Mutating a nanobody against a HicB family antitoxin

The target is a type II toxin-antitoxin system HicB family antitoxin from Hyphomicrobiales.

Target sequence: MRHFLAILEDAGPNHAVGVWFPDVPGCFSAGDTFDEALVNAREALASHLALLRSEGAALPSPRTIEELKRDSEVAGELKDYIVAAVDYDEAAISEAAE

Starting nanobody, numbered sequentially along the chain: QVQLVESGGGLVQAGDSLRLSCAASGRIPRGYTMGWFRQAPGKERERVASIRLQDGTTDYADSVKGRFTISRDNAKRTLYLQMNTLKPEDTAVYYCAAISFVGAEYWGQGTQVTVSS

Predicted structure:
């Protein structure tokens, strides 16, 4: 199992918890709680990567938290928000390339 | 709290160009989309242009395609709207916004653009 790091935002009582991936532009998830948002994020990530592969697009490469800390565009989010590792099944996604 | 402040509005003649700027008081998370909206008197606010911060993907209302260009300066965290070939129909208050996937919103106070024939 490999993973992408995700950012989780609690935008207040009138909004769901939002999820985005610094290394997977356009992949979003949400949930009523942080736990639900993480569960949904696994499914969203797997679906997004499978779609990219089926379209013949290059898959994004995951960066480590240390690499993200060195990216000035992302580093502030790592300080301000909850960060989680979201696993994906590399083998299942690889089948779409065949 | 992040504040958005628009500038660059004014009175111009049809066919002229203007560039609007939107300065953010702090960091806008990259999971947000920023955009320009406008509201003419007696009408509903409408989306003019948007840009996804993660990858720069843009989208435009049909009424402004080919005339307006949204962009941002990565170093200054400033959003721009270049408005070319302005028409009287473009007369409105223009608002800058940052909107999350879950609907959290930050709005500027607006800047007036008036295009006379």
């Amino acid at each position: 199992m490999r993973h992408f790091l995700a950012i989780l935002e609690d935008a207040g009582p009138n909004h769901a918890v939002g999820v985005w991936f610094p290394d997977v532009p356009g992949c979003f998830s949400a949930g009523d709680t942080f736990d639900e948002a993480l569960v949904n994020a696994r499914e969203a990530l797997a679906s997004h990567l499978a779609l990219l592969r089926s379209e013949g697009a290059a898959l994004p490469s995951p960066r480590t938290i240390e690499e993200l800390k060195r990216d000035s565009e992302v580093a502030g989010e790592l300080k301000d928000y909850i960060v989680a590792a979201v696993d994906y099944d590399e083998a299942a996604i690889s089948e779409a390339a065949e | 709290q992040v504040q958005l402040v628009e500038s660059g509005g004014g009175l111009v003649q049809a066919g002229d160009s203007l560039r609007l700027s939107c300065a953010a008081s702090g960091r806008i998370p990259r999971g947000y989309t920023m955009g320009w909206f406008r509201q003419a008197p007696g009408k509903e606010r409408e989306r003019v242009a948007s840009i996804r911060l993660q990858d720069g993907t843009t989208d435009y209302a049909d009424s402004v395609k080919g005339r307006f260009t949204i962009s941002r300066d990565n170093a200054k965290r400033t959003l721009y709207l270049q408005m070319n070939t302005l028409k009287p129909e473009d007369t409105a208050v223009y608002y800058c916004a940052a909107i999350s996937f879950v609907g959290a919103e930050y709005w500027g106070q607006g800047t007036q653009v008036t295009v006379s024939s």

All structures and outcomes here are computed rather than measured, so real binding may differ.

Q: Imagine the starting binder with R27→K/G31→L, both in CDR1. How would its affinity compare?

A: Predicted affinity is far lower. R27 originally rests against target G76, while G31 grazes target W20, F28 and E77. The mutant has no reliable pose. Leucine may crowd a spot that suits glycine, but the two mutations cannot be separated.

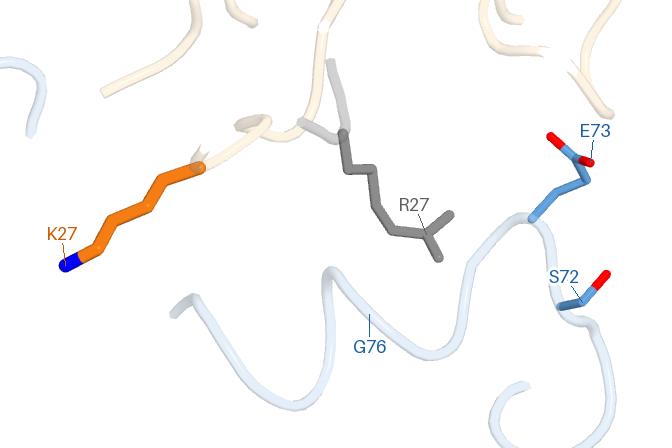
R27→K overlaid on the earlier pose near target S72, E73 and G76, with the old side chain gray, the new one orange and target residues blue. The close-ups each come from a single predicted structure, whose polar contacts are dashed; the discussion ignores those that don't recur across predictions.

Q: Will the target be bound less tightly after R30→S/R52→M, in CDR1 and CDR2?

A: No, more tightly, the model predicts. R30's salt bridge to target E73 gives way to serine hydrogen bonds with target W20 and E77, and the backbone bond to E77 survives. M52 packs on target F28 as arginine did, plausibly a good match for a hydrophobic side chain. This becomes the working design.

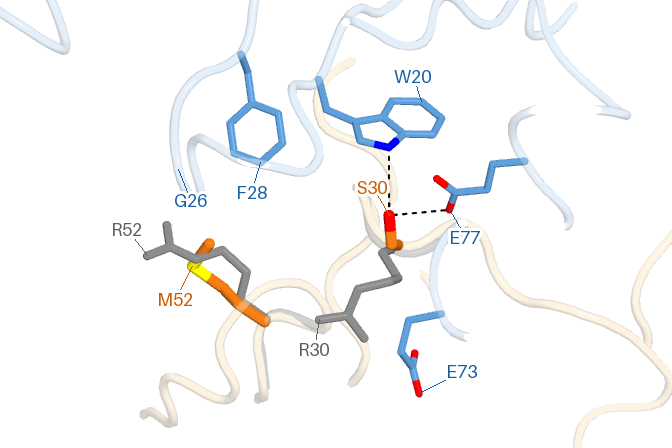
R30→S/R52→M with target W20, F28, E73 and E77.

Q: If we swap in S30→N/S100→N, in CDR1 and CDR3, does the binder hold on differently?

A: Yes, it is expected to hold far less well. N100 gains a hydrogen bond to target E9, but N30 trades serine's side-chain bonds with target W20 and E77 for one to the E73 backbone. Binder V102 also loses its backbone bond to target H15. The new bonds apparently do not compensate.

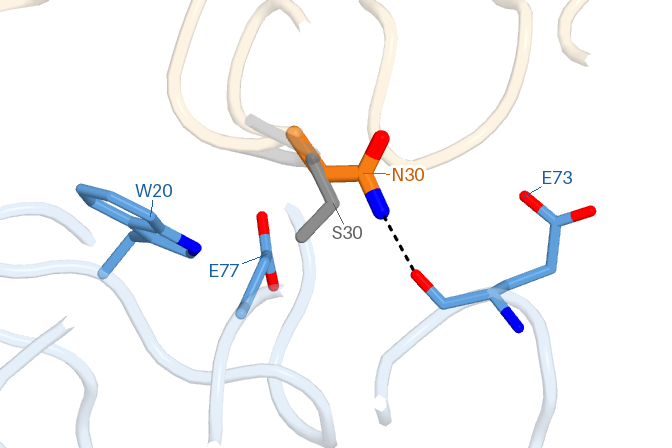
S30→N with target W20, E73 and E77.

Q: Does S30→T/F101→G, in CDR1 and CDR3, leave affinity intact?

A: No, predicted affinity drops sharply. Threonine keeps serine's hydrogen bonds, so suspicion falls on glycine, which removes the ring lying against target F28 and S29. Binder V102's bond to target H15 disappears too.

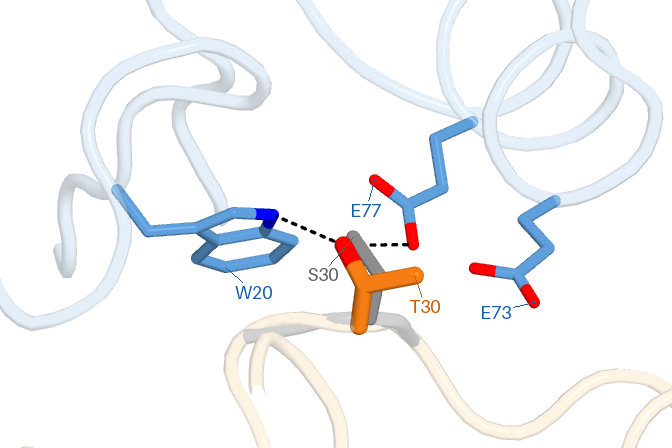
S30→T with target W20, E73 and E77.

Q: What happens to binding when CDR1 carries S30→A/G31→I?

A: Predicted binding deteriorates badly, and no dependable pose emerges. Alanine lacks the hydroxyl that bonds to target W20 and E77, while isoleucine adds branched bulk beside target W20 and F28. Either could be responsible.

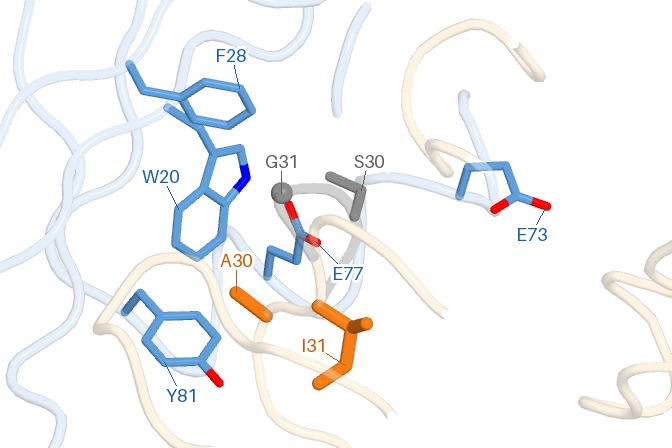
S30→A/G31→I overlaid on the earlier pose near target W20, F28 and E77.

Q: Imagine the working design with S30→N/G31→T. How would its affinity compare?

A: It is predicted to be far lower. T31 packs on target W20 and F28, and binder R27 finds a salt bridge with target E73. However, N30 loses serine's hydrogen bonds, binder M52 leaves target F28, and binder Q54 loses its bond to the target F21 backbone. Filling the space at 31 may push neighboring contacts apart.

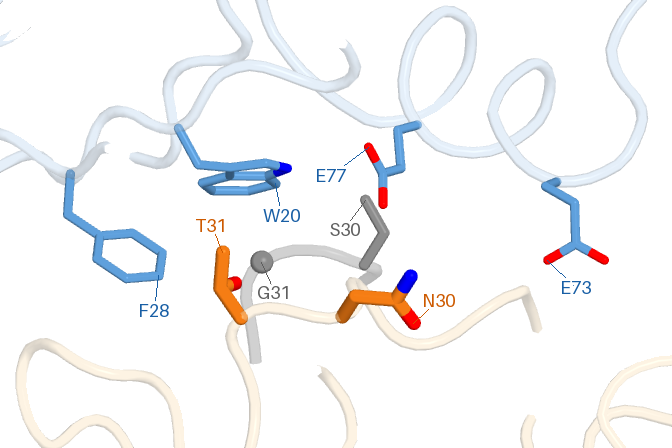
S30→N/G31→T with target W20, F28, E73 and E77.

Q: Will the target be bound less tightly after R27→Q/F101→Y, in CDR1 and CDR3?

A: No, the prediction is tighter binding. Y101 keeps the ring's packing on target F28 and S29 and extends it to A30. Q27 leaves target G76 and only brushes E73, and binder A104 loosens from target H15. Tyrosine's extra reach is the likelier benefit, though it is not isolated. Both mutations join the working design.

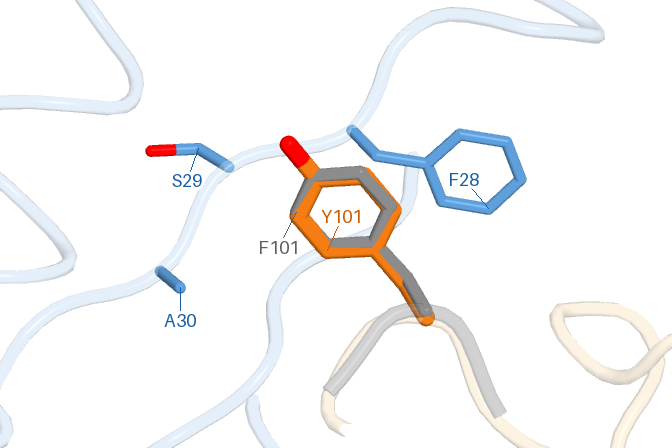
F101→Y with target F28, S29 and A30.

Q: If we swap in Y32→T/D55→F, in CDR1 and CDR2, does the binder hold on differently?

A: Yes, its predicted hold is much weaker, with no convincing pose. Y32 packs against target E9 and hydrogen bonds to it, which threonine is probably too short to do. Phenylalanine also puts a large ring where D55 rests on target P25.

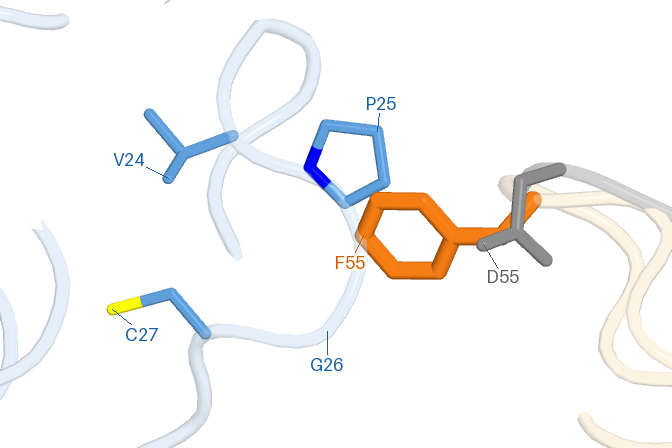
D55→F overlaid on the earlier pose near target V24, P25 and G26.

Q: Does P29→Y/Y32→K, in CDR1, leave affinity intact?

A: No, computed affinity falls steeply and the pose becomes uncertain. Lysine might seem a natural partner for target E9, but it lacks Y32's flat ring. Meanwhile, tyrosine replaces a compact, rigid proline nestled against target W20 and Y81, possibly reshaping the loop.

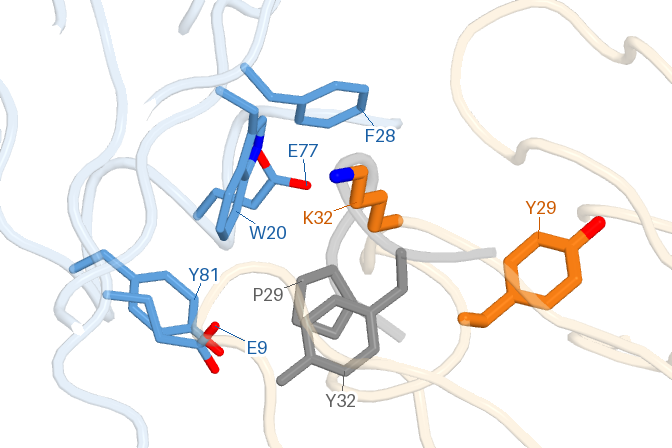
P29→Y/Y32→K overlaid on the earlier pose near target E9, W20 and Y81.

Q: What happens to binding with G31→F/G103→Q, in CDR1 and CDR3?

A: It is predicted to get much worse. F31 packs on target G18, W20 and F28, while Q103, like glycine, just skims target H15. Elsewhere, binder M52, D55 and N74 lose their packing on target F28, P25 and E73, respectively. Bulk at 31 again seems to gain local contact at a wider cost.

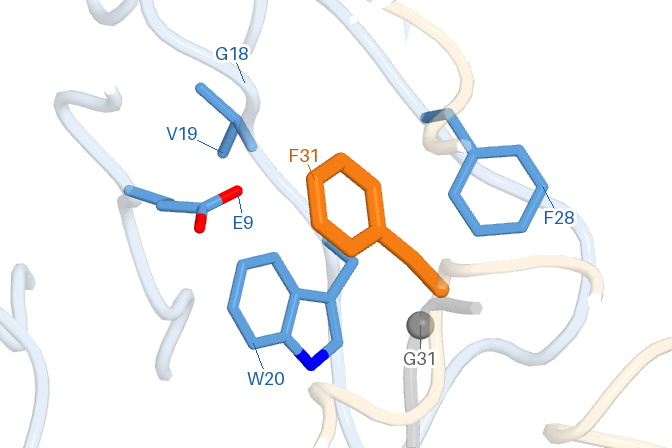
G31→F with target G18, W20 and F28.

Q: Imagine the working design with Q54→L/A104→K, in CDR2 and CDR3. How would its affinity compare?

A: Predicted affinity is higher. Q54's hydrogen bonds to the target backbone at F21 and G26 go, but leucine packs on both P22 and P25, whose rings suit a nonpolar partner. K104's long chain lies against target A11 and H15, which alanine hardly reached. Either may help, and both enter the working design.

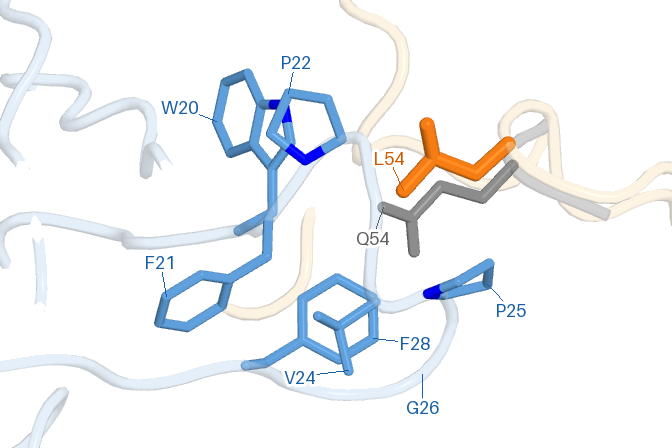
Q54→L with target F21, P22, P25 and G26.

Q: Will the target be bound less tightly after P29→S/S100→G, in CDR1 and CDR3?

A: Yes, much less tightly in the model. S29 still touches target W20 and swaps packing on Y81 for a hydrogen bond. G100 loses serine's faint contact with target E9, and binder K104 slips off target H15. Both mutations add backbone freedom, which may unsettle the loops.

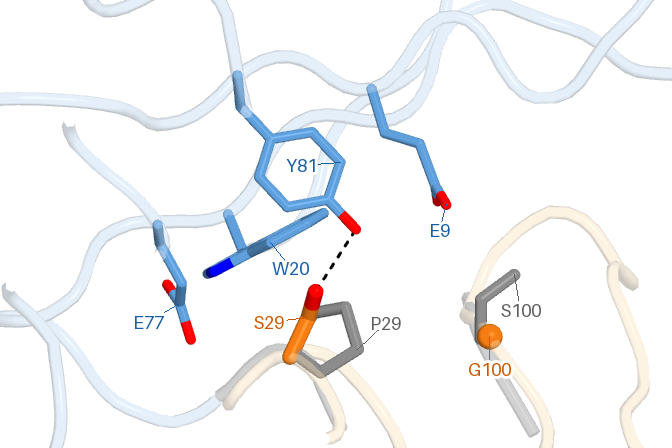
P29→S/S100→G with target E9, W20 and Y81.

Q: If we swap in Q27→R/T57→R, in CDR1 and CDR2, does the binder hold on differently?

A: Not really; predicted binding is about the same. In the working design, Q27 now hydrogen bonds to the target E73 backbone. Arginine exchanges this for packing on target G76 and a salt bridge with D80, apparently an even trade. Neither residue at 57 makes steady target contact. The working design stays.

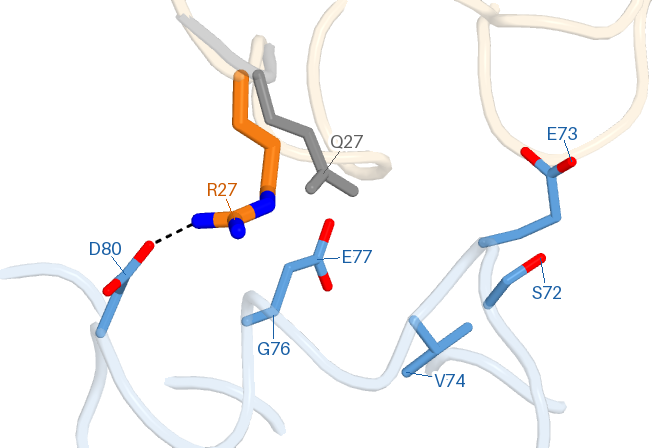
Q27→R with target E73, G76 and D80.

Q: Does Y32→L/L54→F, in CDR1 and CDR2, leave affinity intact?

A: No, a large drop is predicted, without a trustworthy pose. L32 cannot hydrogen bond to target E9, and F54 may fit target P22 and P25 less well than leucine. Each replacement of Y32 has fared badly, though always alongside another mutation.

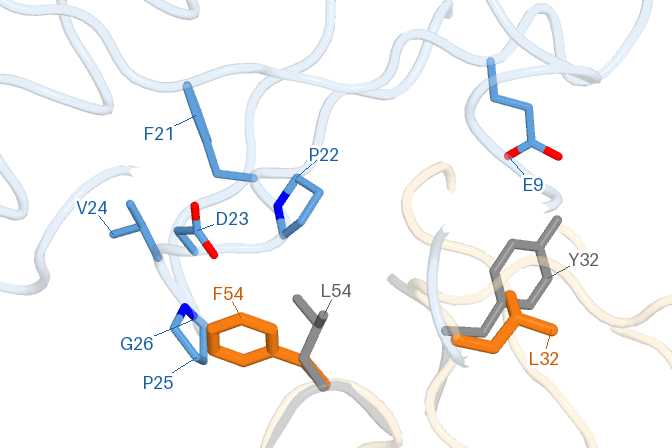
Y32→L/L54→F overlaid on the earlier pose near target E9, P22 and P25.

Q: What happens to binding when CDR3 carries Y101→R/V102→P?

A: Modelled binding deteriorates greatly, and the binder has no clear placement. Arginine replaces the ring on target F28, S29 and A30 with a flexible, charged chain. Proline constrains the backbone where V102 packs on target A16 and G18. Both could disturb the loop's fit.

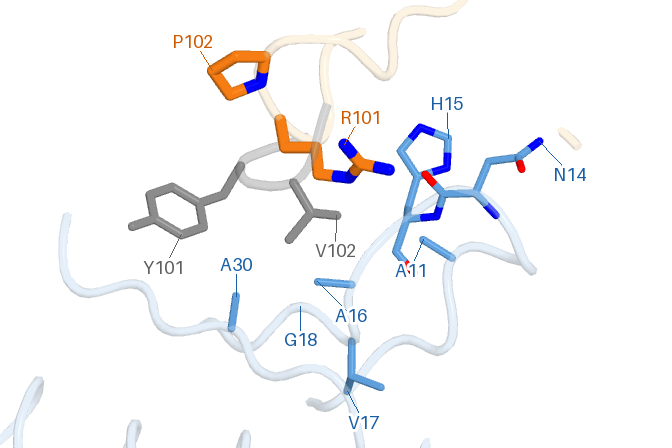
Y101→R/V102→P overlaid on the earlier pose near target A16, G18 and A30.

Q: Imagine the working design with G31→D/Y101→I, in CDR1 and CDR3. How would its affinity compare?

A: Far lower affinity is expected, and the pose is unresolved. Aspartate brings charge into the narrow space by target W20 and F28. Isoleucine is hydrophobic, but probably cannot cover target F28 through A30 as tyrosine does.

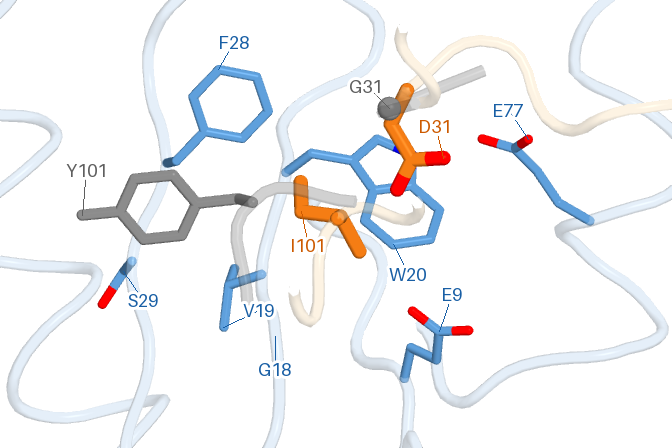
G31→D/Y101→I overlaid on the earlier pose near target W20, F28 and S29.

Q: Will the target be bound less tightly after Q27→R/S30→N, in CDR1?

A: Yes, less tightly by prediction. R27 again pairs with target D80. N30 bonds to the target E73 backbone but gives up serine's side-chain bonds to W20 and E77, and binder framework residue N74 stops packing on E73. Since Q27→R looked neutral alongside T57→R, asparagine is the likelier cause.

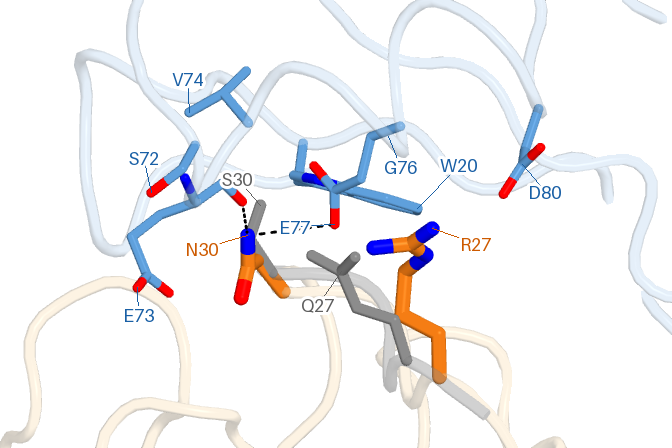
Q27→R/S30→N with target W20, E73, E77 and D80.

Q: If we swap in M52→K/Y101→F, in CDR2 and CDR3, does the binder hold on differently?

A: Yes, its predicted grip weakens. K52 loses methionine's contact with target F28, and F101 keeps target F28 and S29 but no longer reaches A30. Both remove packing, so they may share the cost.

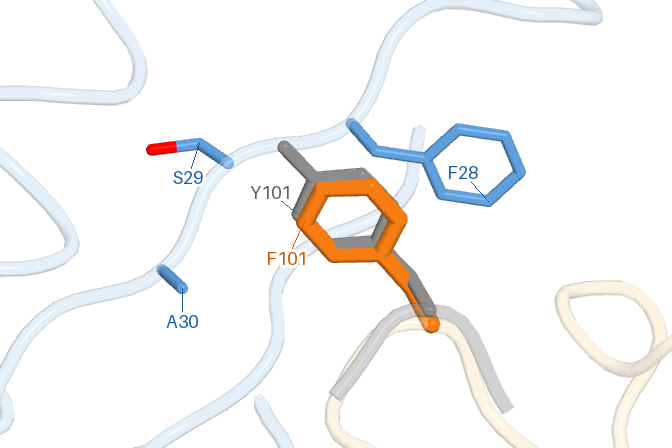
Y101→F with target F28, S29 and A30.

Q: Does L54→G/Y101→L, in CDR2 and CDR3, leave affinity intact?

A: No, predicted affinity drops a long way. G54 loses target P22 and scarcely meets P25. L101 keeps target F28 but shifts from S29 and A30 to G18 and V19. Binder D55 and K104 also lose target P25 and A11, respectively, and new CDR1 contacts with target S72 and E77 apparently cannot make up for this.

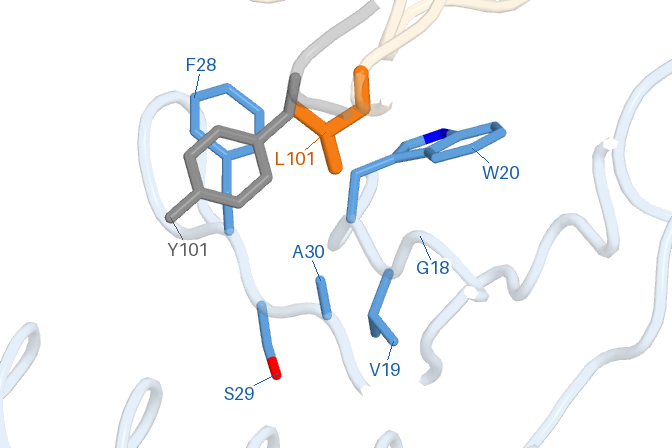
Y101→L with target G18, V19, F28, S29 and A30.

The best design carries R27→Q/R30→S/R52→M/Q54→L/F101→Y/A104→K. It has a confidently modelled interface and is predicted to bind far better than the start.

Final sequence: QVQLVESGGGLVQAGDSLRLSCAASGQIPSGYTMGWFRQAPGKERERVASIMLLDGTTDYADSVKGRFTISRDNAKRTLYLQMNTLKPEDTAVYYCAAISYVGKEYWGQGTQVTVSS

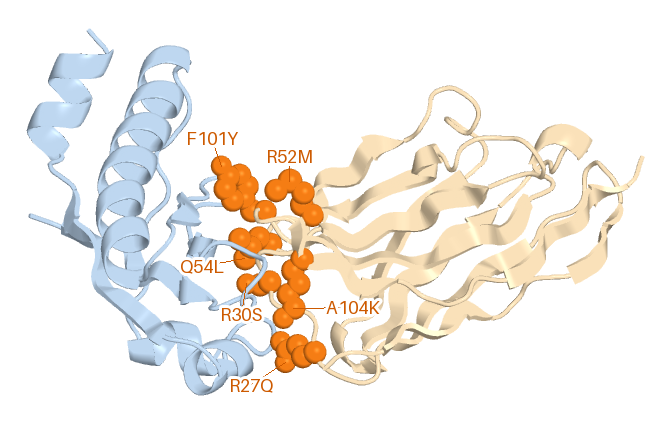
The final complex, with the target pale blue, the binder pale orange and side chains that differ from the start as orange spheres.

So what does this target want? Mutations came in pairs, so individual preferences are inferred. In CDR1, the predictions favor proline at 29 against target W20 and Y81, a small hydroxyl side chain at 30 for target W20 and E77, glycine at 31, and tyrosine at 32 for target E9. Position 27 accepts glutamine or arginine.

In CDR2, they favor methionine at 52 on target F28 and leucine at 54 against target P22 and P25, with D55 alongside. In CDR3, they favor tyrosine at 101 across target F28, S29 and A30, valine at 102 on target A16 and G18, and lysine at 104 along target A11 and H15.

The predictions argue against any side chain tried at 31, asparagine at 30, replacing P29 or Y32, and losing the aromatic ring at 101. A new salt bridge or hydrogen bond is no assurance of improvement, especially when existing contacts give way to it.